User: The target is a VOC family protein from Alphaproteobacteria, possibly just one domain of it, and the binder is an 82-residue minibinder.

Target sequence: MFSHATVGTTDIRRAVAFYDAVLTDLGIARQEADLEKGYAGYALAPETTPQFWVMLPINHQPATVGNGVTIAFEAPDRPTVDRFHAAALAHGGTNEGPPGLRPHYHPDYYGAYVRDPDGNKLCCVCHRPA

Starting binder sequence: SEILELLIKKNKEGYLIIIFDKNGNPLVFMEKGKYQVYDSTEESKKLAEYLKDMKFKTGEEALRAIMEFVKDKGAKYRMVPQ

Co-folded model of the target and the binder:
């Protein structure tokens, strides 16, 4: 479905430290980066797509956050959702919804919501039964 | 029953505290004087059960109760820089 998704940052080194920490337990690794040019790309190893990118905006203006945008990562189990949330808080993210069931989506939806250090909203979700 | 790790980070709004088991699974986080127990593992469920009927006037009271639960498990901690 998706080829890739991109979010903006004002501080690429801070963003890489955050995403390296929160994506590793999902099997998502940094595949490419140029910190001088201000970008980093992540994919589910050894896959090449879909990709997640964080970058300094190409127009050289400060990054902004799209209201209502959420990028969601799928987790294989509920403890992995918990680890994602804890890693995000530990590495400069903020809490936007602790891990838990959200049965109004479906009975097994176990998700957590955070913002990265630039304010981009993220979800980590497990859809599998416990 | 496992060795726990405690992470403490100070920011402008107070302390963020996260407690992990030795396998790196989080048990509880606390920020702004409030706590939430992670509830996806057996050890975090035990902590949730231990706390479920307790009422705390302050975040310090809650932290003391949480630390009582963990103190015999060989907890270690590190301070995370701002």
């Amino acid at each position: 479905m998706f080829s890739h998704a991109t979010v903006g940052t004002t501080d690429i080194r801070r963003a890489v430290a955050f995403y390296d920490a929160v994506l590793t337990d999902l099997g998502i690794a940094r595949q490419e980066a140029d910190l001088e040019k201000g970008y980093a790309g992540y994919a589910l190893a050894p896959e090449t797509t879909p990709q997640f990118w964080v970058m300094l905006p190409i127009n050289h203006q400060p990054a902004t956050v799209g209201n209502g945008v959420t990028i969601a990562f799928e987790a294989p189990d509920r403890p992995t959702v918990d680890r994602f949330h804890a890693a995000a808080l530990a590495h400069g993210g903020t809490n936007e919804g602790p891990p838990g069931l959200r049965p109004h989506y479906h009975p097994d939806y176990y998700g957590a919501y955070v913002r990265d250090p630039d304010g981009n909203k993220l979800c980590c979700v497990c859809h599998r039964p416990a | 029953s496992e060795i726990l790790e405690l992470l403490i980070k100070k920011n402008k709004e107070g302390y963020l505290i996260i407690i992990f088991d030795k396998n790196g699974n989080p048990l509880v986080f606390m920020e702004k004087g409030k706590y939430q127990v992670y509830d996806s593992t057996e050890e975090s469920k035990k902590l949730a059960e231990y706390l479920k009927d307790m009422k705390f006037k302050t975040g310090e009271e809650a932290l003391r109760a949480i630390m009582e639960f963990v103190k015999d498990k060989g907890a270690k901690y590190r301070m995370v820089p701002q």

What is the site like?

Model: It centers on a helical stretch of the target bearing Arg78, Pro79, Asp82, Arg83, His85, Ala86, Leu89 and Ala90. Nearby lie the target's strand residues Asn95 and Tyr110 and its loop residues Pro98 and Pro99. All structures and binding effects here are computed predictions, not laboratory measurements. Each step mutates the incumbent, the best binder so far, and is compared with it.

User: What does Phe20→Met do in the binder's first strand?

Model: It is predicted to weaken binding greatly. Phe20 rests against the target's Ala86, whereas the methionine variant has no reliable docking position. A flat, rigid ring may cover that small side chain better than a flexible chain does. Phe20 stays.

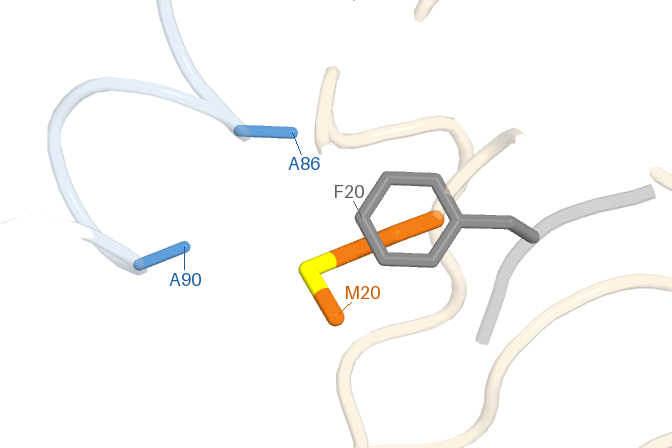
Phe20→Met overlaid on the earlier pose, with the old side chain gray, the new one orange, and target Ala86 and Ala90 blue. Dashes in these pictures mark polar contacts in a single prediction; the text follows the consensus of the predictions, so the two can differ.

User: What about Phe29→Met and Glu31→Asp in the second strand, with Tyr38→Trp in a loop?

Model: Predicted affinity falls sharply. In the incumbent, Phe29 lies against the target's His85, Leu89, Asn95 and Pro98, while Glu31 only grazes Asn95. Tyr38 meets the target's Asp82, His85, Ala86 and Pro99 and hydrogen-bonds to His85. The variant cannot be placed with confidence. Altering two well-embedded rings is a plausible cause, though the mutations cannot be separated.

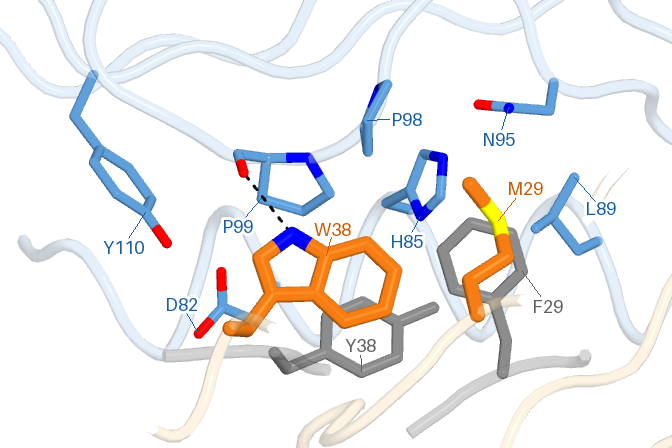
Tyr38→Trp and Phe29→Met with target Asp82, His85, Leu89, Asn95, Pro98 and Pro99.

User: And Lys10→Tyr, in the first helix?

Model: Predicted binding is much stronger, and this becomes the incumbent. Neither side chain makes lasting contact with the target. Elsewhere, the binder's Ile18 extends its packing to the target's Leu89 and Ala90. That nonpolar contact may help, but how the mutation brings it about is unclear.

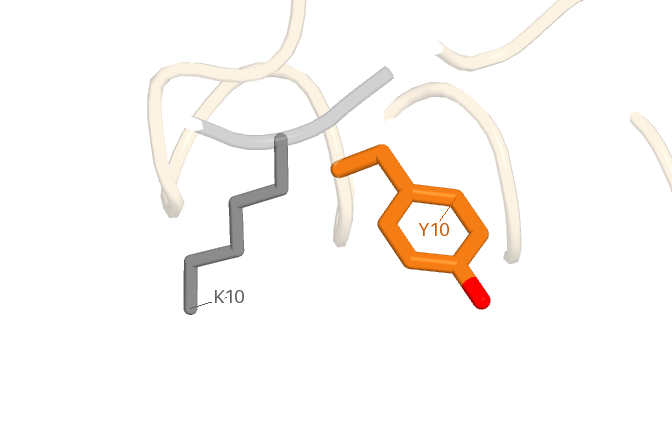
Lys10→Tyr with the old binder overlaid on the new pose and no target residue near enough to draw.

User: How does the loop mutation Thr41→Ser fare?

Model: It is predicted to weaken binding, so Thr41 stays. Threonine leans on the target's Pro79, and serine loses that contact, probably because it lacks the methyl group. A new hydrogen bond from the binder's Ser40 to the backbone of target Arg78 does not appear to compensate.

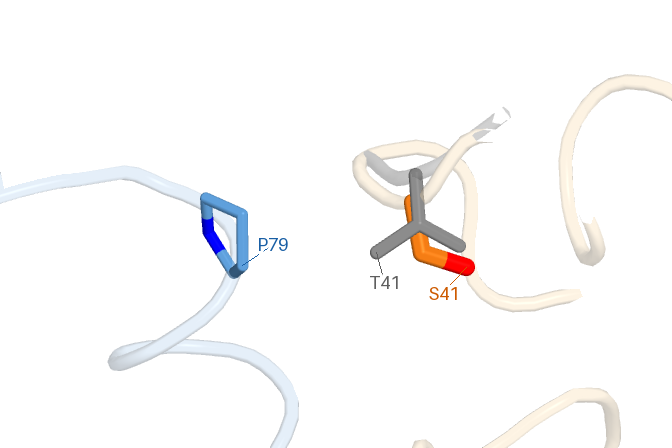
Thr41→Ser beside target Pro79.

User: What comes of Tyr77→Phe in the fourth strand?

Model: Predicted affinity is essentially unchanged. Neither ring has a persistent target contact, so the hydroxyl seems to matter little to the interface. The incumbent stands.

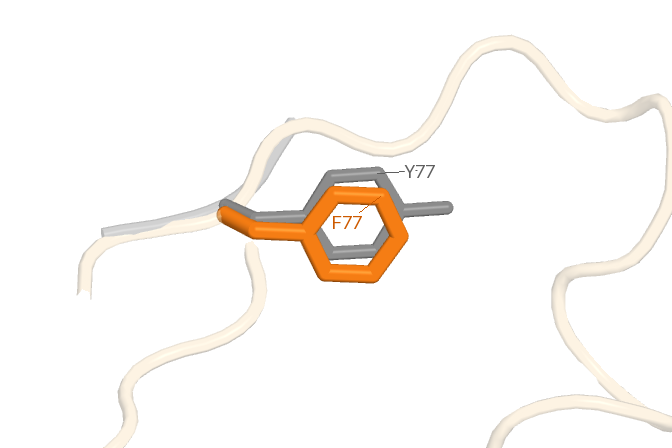
Tyr77→Phe, with no target residue near enough to draw.

User: What does Tyr38→Thr do?

Model: It is predicted to destabilize the complex severely, and is not kept. No dependable bound arrangement emerges. Threonine has a hydroxyl too, but is probably too short to reproduce tyrosine's hydrogen bond to target His85 or its reach from Asp82 to Pro99.

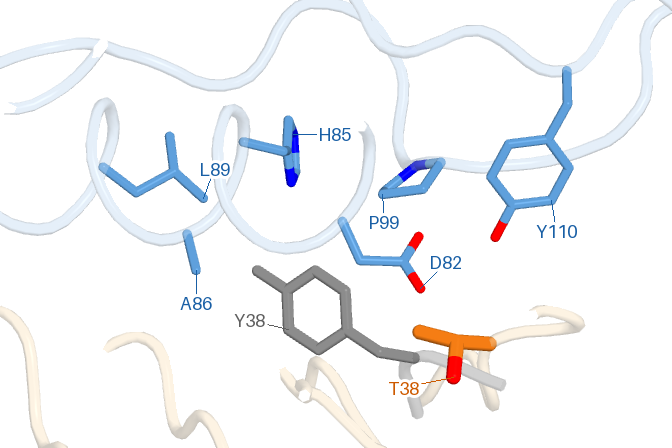
Tyr38→Thr with target Asp82, His85, Ala86 and Pro99.

User: And Thr41→Val?

Model: Predicted binding holds about level, so the incumbent remains. Valine sits against target Pro79 just as threonine does. Taken with the serine result, this suggests that a branched, methyl-bearing shape matters here more than the hydroxyl.

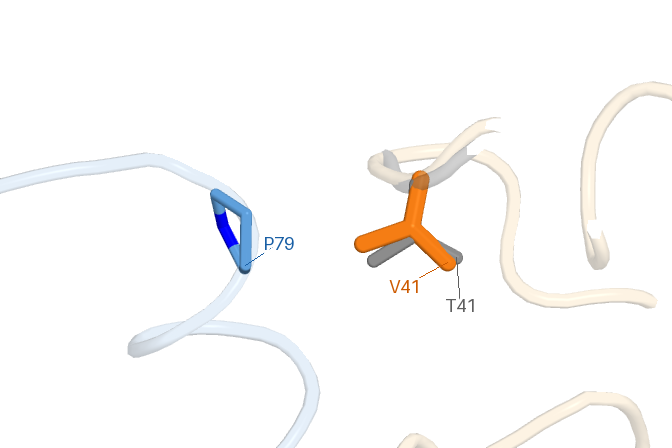
Thr41→Val beside target Pro79.

User: What happens with Gln36→Tyr in the third strand, Ser40→Ala in the loop and Arg78→Val in the binder's fourth strand?

Model: Together they are predicted to strengthen binding, and all three carry forward. Tyr36 keeps glutamine's contact with target Pro98 and adds a hydrogen bond to the backbone of Pro99. Ala40 gives up serine's side-chain hydrogen bond to target Asp82, but keeps the backbone one and the packing on target Arg78 and Pro79. The binder's Val78 brushes target Ala90, where arginine brushes both Ala90 and His91. The binder's Asp39 also gains a backbone hydrogen bond to Asp82. No single mutation can be credited.

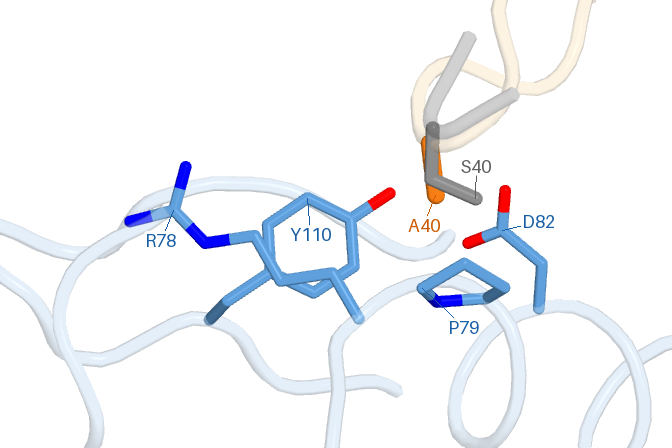
Ser40→Ala with target Arg78, Pro79, Asp82 and Tyr110.

User: What about Tyr10→Lys, Asp39→Pro and Ala40→Ser?

Model: Predicted affinity rises, making this the incumbent. Pro39 trades aspartate's backbone hydrogen bond to target Asp82 for packing against Pro99 and Tyr110, surfaces that suit a nonpolar ring. Ser40 keeps alanine's contacts and adds hydrogen bonds to target Asp82 and the backbone of target Arg78. The binder's Val78 now settles against target Ala90. Position 10 still has no regular target contact, and tyrosine there seems dispensable in this setting. Each mutation's share is unknown.

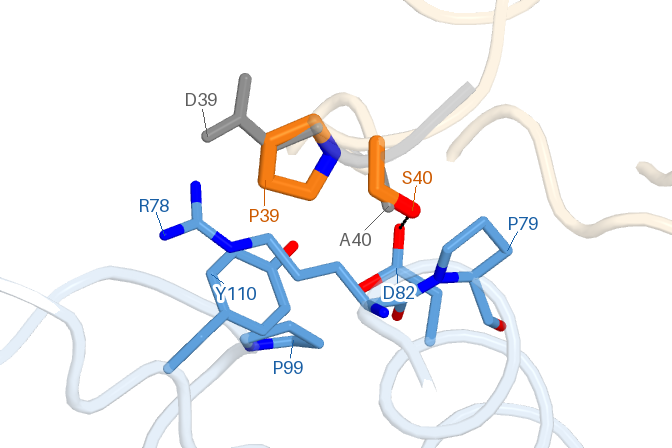
Ala40→Ser and Asp39→Pro with target Arg78, Pro79, Asp82, Pro99 and Tyr110.

User: How do the loop mutations Gly24→Arg, Tyr38→Ala and Pro39→Glu fare?

Model: Predicted binding is far weaker, and they are dropped. Arg24, like glycine, only skims target Arg83. Of tyrosine's partners, Ala38 keeps just Asp82. Glu39 loses proline's packing on target Pro99 and Tyr110, and merely grazes Asp82 and Tyr110. The binder's Ile18 also leaves target Leu89 and Ala90, while Phe29 gains Ala86 and loses Asn95. Stripping two rings from the loop may unsettle the wider interface.

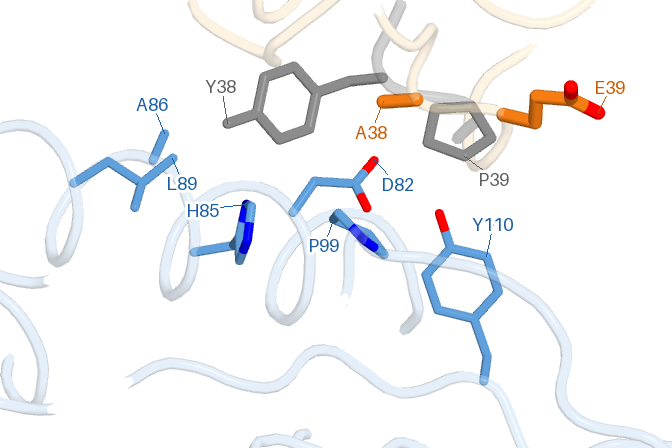
Tyr38→Ala and Pro39→Glu with target Asp82, His85, Ala86, Pro99 and Tyr110.

User: And Phe29→His, Glu31→Lys and Pro39→Lys?

Model: The set is predicted to destabilize the complex greatly, so the incumbent stays. His29 holds target Leu89 but loses His85, Asn95 and Pro98. Lys31 loses glutamate's faint touch on Asn95, and Lys39 skims target Asp82 instead of resting on Pro99 and Tyr110. The binder's Tyr38 and Val78 also lose target Ala86 and Ala90, respectively. More polar side chains at 29 and 39 probably suit these surfaces poorly.

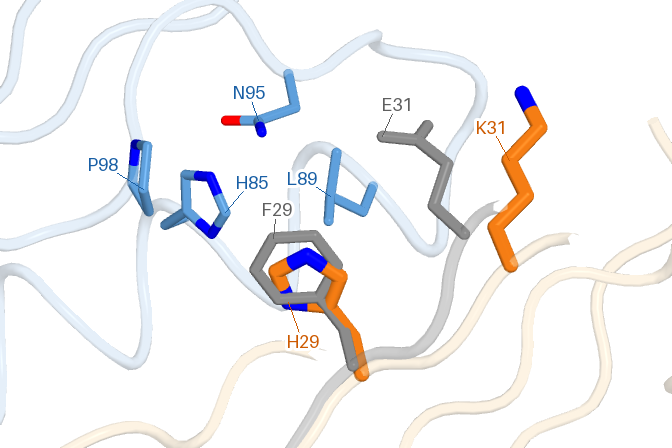
Phe29→His and Glu31→Lys with target His85, Leu89, Asn95 and Pro98.

User: What do Tyr36→Trp, Ser40→Arg and Val78→Gln do?

Model: Predicted affinity drops steeply, and none is kept. Trp36 still lies on target Pro98, but Gln78 has only a tenuous contact with Ala90. Arg40 packs against target Arg78, Pro79, Asp82 and Tyr110, yet loses all of serine's hydrogen bonds and brings a positive charge close to that arginine. The binder's Pro39 and Thr41 lose target Pro99 and Pro79, respectively. Repulsion and crowding in the loop are likely contributors.

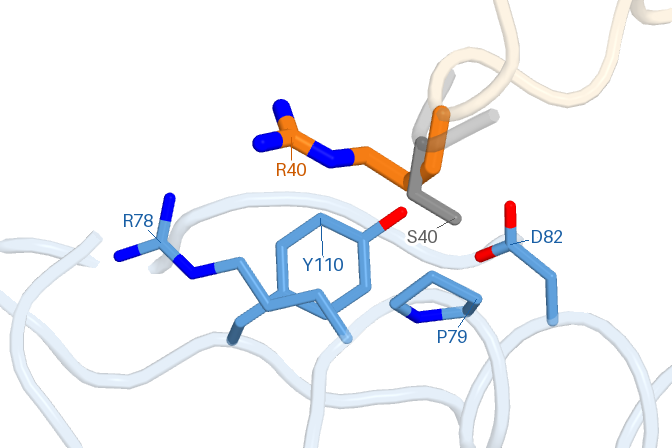
Ser40→Arg with target Arg78, Pro79, Asp82 and Tyr110.

User: What about Tyr38→Ser alone?

Model: Predicted binding is weaker, so Tyr38 stays. Serine makes only glancing contact with target Asp82, losing the ring's packing and the hydrogen bond to His85. Again, a short hydroxyl side chain seems unable to replace tyrosine. The contacts do not explain why the loss is milder than with threonine, a mutation made on an earlier incumbent.

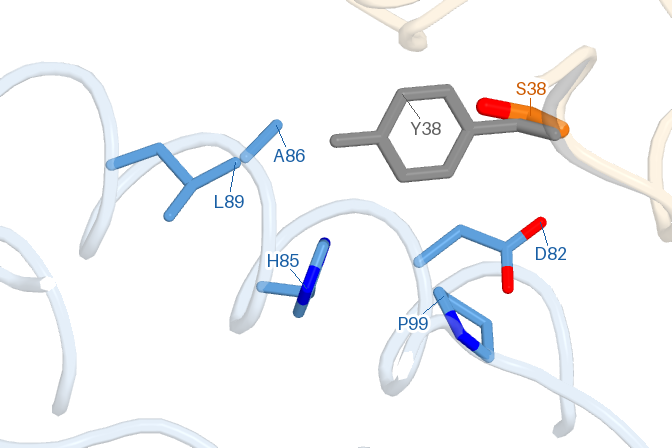
Tyr38→Ser with target Asp82, His85, Ala86 and Pro99.

User: How about Glu31→Ile, Ser40→Phe and Tyr77→Phe?

Model: They are predicted to weaken binding drastically, and are discarded. The variant's placement is too uncertain to read contacts from. Tyr77→Phe is about neutral alone on an earlier incumbent, and Glu31 hardly reaches target Asn95. Suspicion therefore falls on Phe40, which is bulky and cannot make serine's side-chain hydrogen bonds beside target Arg78 and Asp82, though this step does not isolate it.

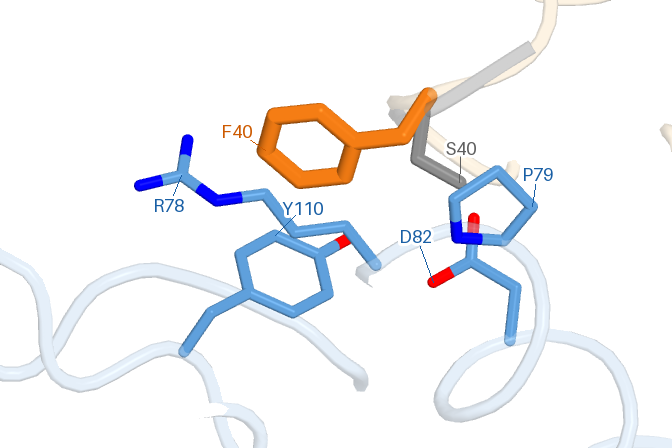
Ser40→Phe overlaid on the earlier pose, with target Arg78, Pro79, Asp82 and Tyr110.

User: What follows from Gly24→Tyr, Pro26→Trp and Phe29→Thr?

Model: Predicted affinity falls a long way, and the incumbent stands. No trustworthy docked structure results. The binder's Gly24 just reaches target Arg83, and Pro26 nestles against Asp82, Arg83 and Ala86. Large rings may not fit this loop, while threonine probably cannot span Phe29's patch from target His85 to Pro98.

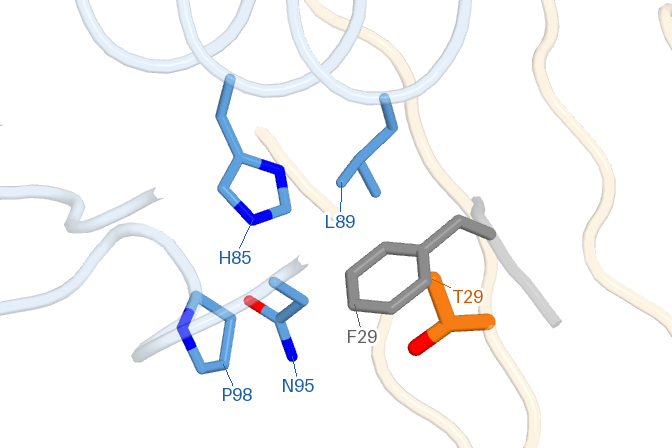
Phe29→Thr overlaid on the earlier pose, with target His85, Leu89, Asn95 and Pro98.

User: And Glu31→Arg, with Val78→Tyr and Val80→Gln in the fourth strand?

Model: This is predicted to destabilize the complex, so it is not carried forward. Arg31 loses the slight contact with target Asn95. Both binder valines rest on target Ala90 in the incumbent. Tyr78 keeps that packing and adds a hydrogen bond to Ala90's backbone, but Gln80 only brushes target Leu89 through Gly92. The lost nonpolar contact may outweigh the new bond.

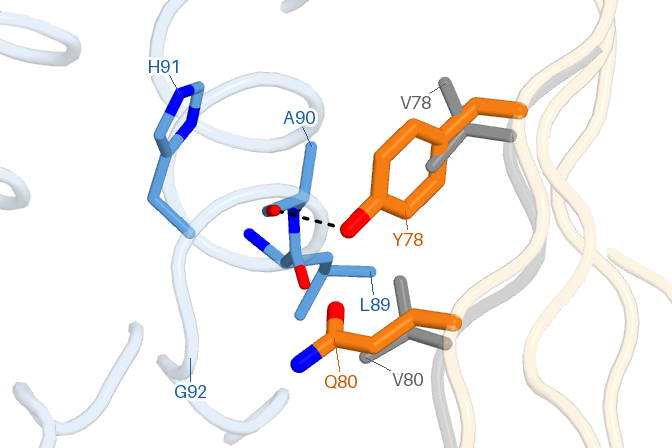
Val80→Gln and Val78→Tyr with target Leu89, Ala90, His91 and Gly92.

User: What does Ile18→Asn do in the first strand?

Model: Predicted binding is much weaker, and Ile18 stays. Isoleucine covers target Ala86, Leu89 and Ala90, whereas asparagine offers a hydrogen bond to Ala86's backbone in place of that packing. The binder's Glu31 gains a hydrogen bond to target Asn95, and Thr41 loses Pro79. This single mutation suggests that the patch needs hydrophobic cover more than polar partners.

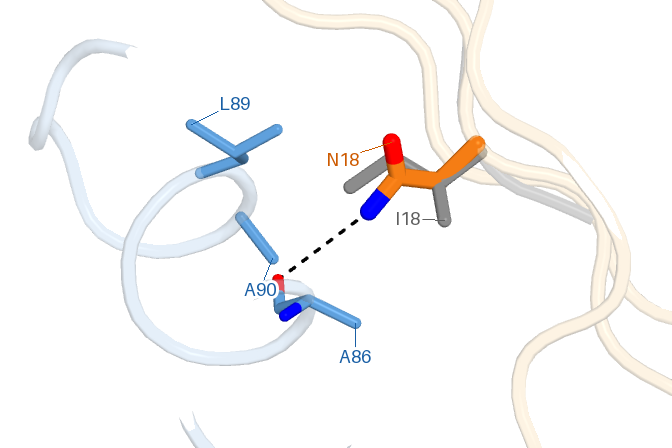
Ile18→Asn with target Ala86, Leu89 and Ala90.

User: What about Pro26→Arg, Phe29→Val and Tyr38→Trp?

Model: A large fall in affinity is predicted, leaving the incumbent in place. The variant finds no convincing position on the target. Arginine could be repelled by target Arg83, which Pro26 touches. Valine offers less surface than Phe29 for target Leu89 and Pro98, and tryptophan lacks Tyr38's hydroxyl near target His85. Any of these could contribute.

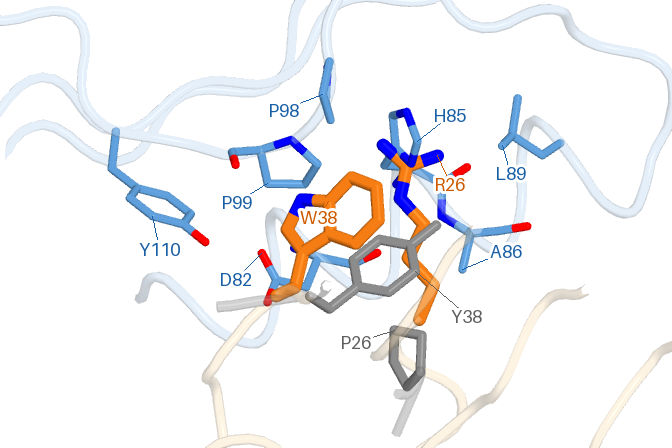
Pro26→Arg and Tyr38→Trp overlaid on the earlier pose, with target Asp82, His85, Ala86 and Pro99.

User: And Leu16→Lys in the first strand, with Pro26→Glu and Tyr38→His?

Model: These are predicted to weaken binding heavily, and are not kept. How the variant docks is unresolved. Lysine puts a charge where Leu16 meets target Leu89, glutamate brings a like charge toward target Asp82, and histidine is shorter than Tyr38. These are plausible liabilities, but their separate effects are unknown.

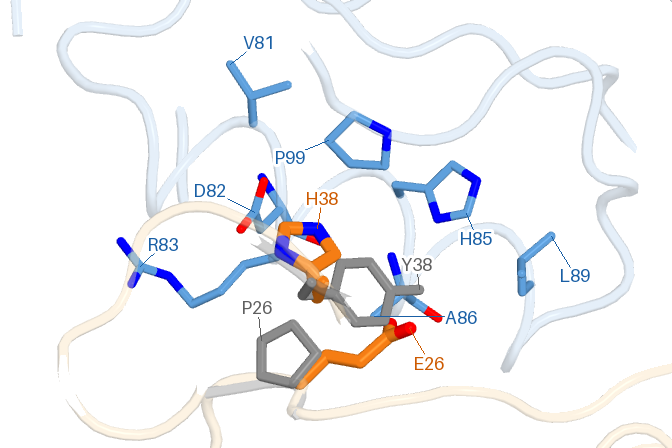
Tyr38→His and Pro26→Glu overlaid on the earlier pose, with target Asp82, Arg83, His85, Ala86 and Pro99.

User: Which design comes out best overall?

Model: It is the incumbent formed by Tyr10→Lys, Asp39→Pro and Ala40→Ser. With positions 10 and 40 restored, it differs from the start only by Gln36→Tyr, Asp39→Pro and Arg78→Val. Its predicted binding is much stronger than the starting design's, and its interface is modelled with confidence.

Final binder sequence: SEILELLIKKNKEGYLIIIFDKNGNPLVFMEKGKYYVYPSTEESKKLAEYLKDMKFKTGEEALRAIMEFVKDKGAKYVMVPQ

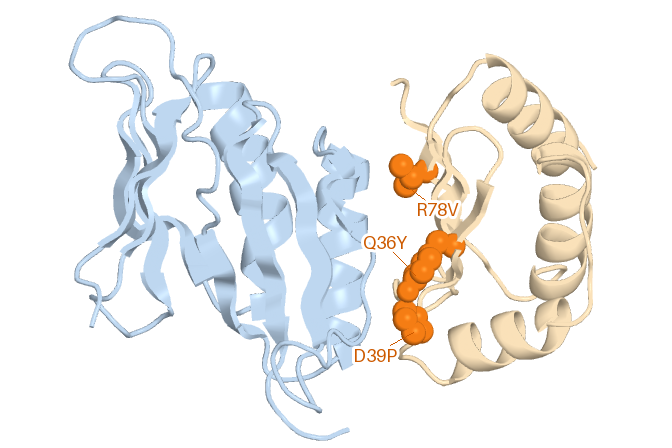
The whole final complex, with the target pale blue, the binder pale orange and side chains that differ from the start as orange spheres.

User: What does this target want from a binder?

Model: The predictions favor nonpolar cover for the target's Ala86, Leu89 and Ala90, supplied by the binder's Leu16, Ile18, Phe20, Val78 and Val80. They also favor Phe29 across target His85, Leu89, Asn95 and Pro98, and Tyr38 packing on the helix and hydrogen-bonding to His85. Single mutations support Ile18, Phe20 and Tyr38 most directly.

Around that core, the favored binder sets Tyr36 on target Pro98, Pro39 on Pro99 and Tyr110, and Pro26 against the helix, with Asn25 hydrogen-bonding to target Arg83. Binder position 40 appears to need a small residue, with serine able to bond to target Asp82 and the Arg78 backbone. Position 41 suits threonine or valine against target Pro79.

The predictions argue against replacing Phe20 or Tyr38, putting a polar residue at 18, or trimming 41 to serine. On less direct evidence from combined mutations, they also disfavor replacing Phe29, bulk or charge at 26 and 40, and charge at 39.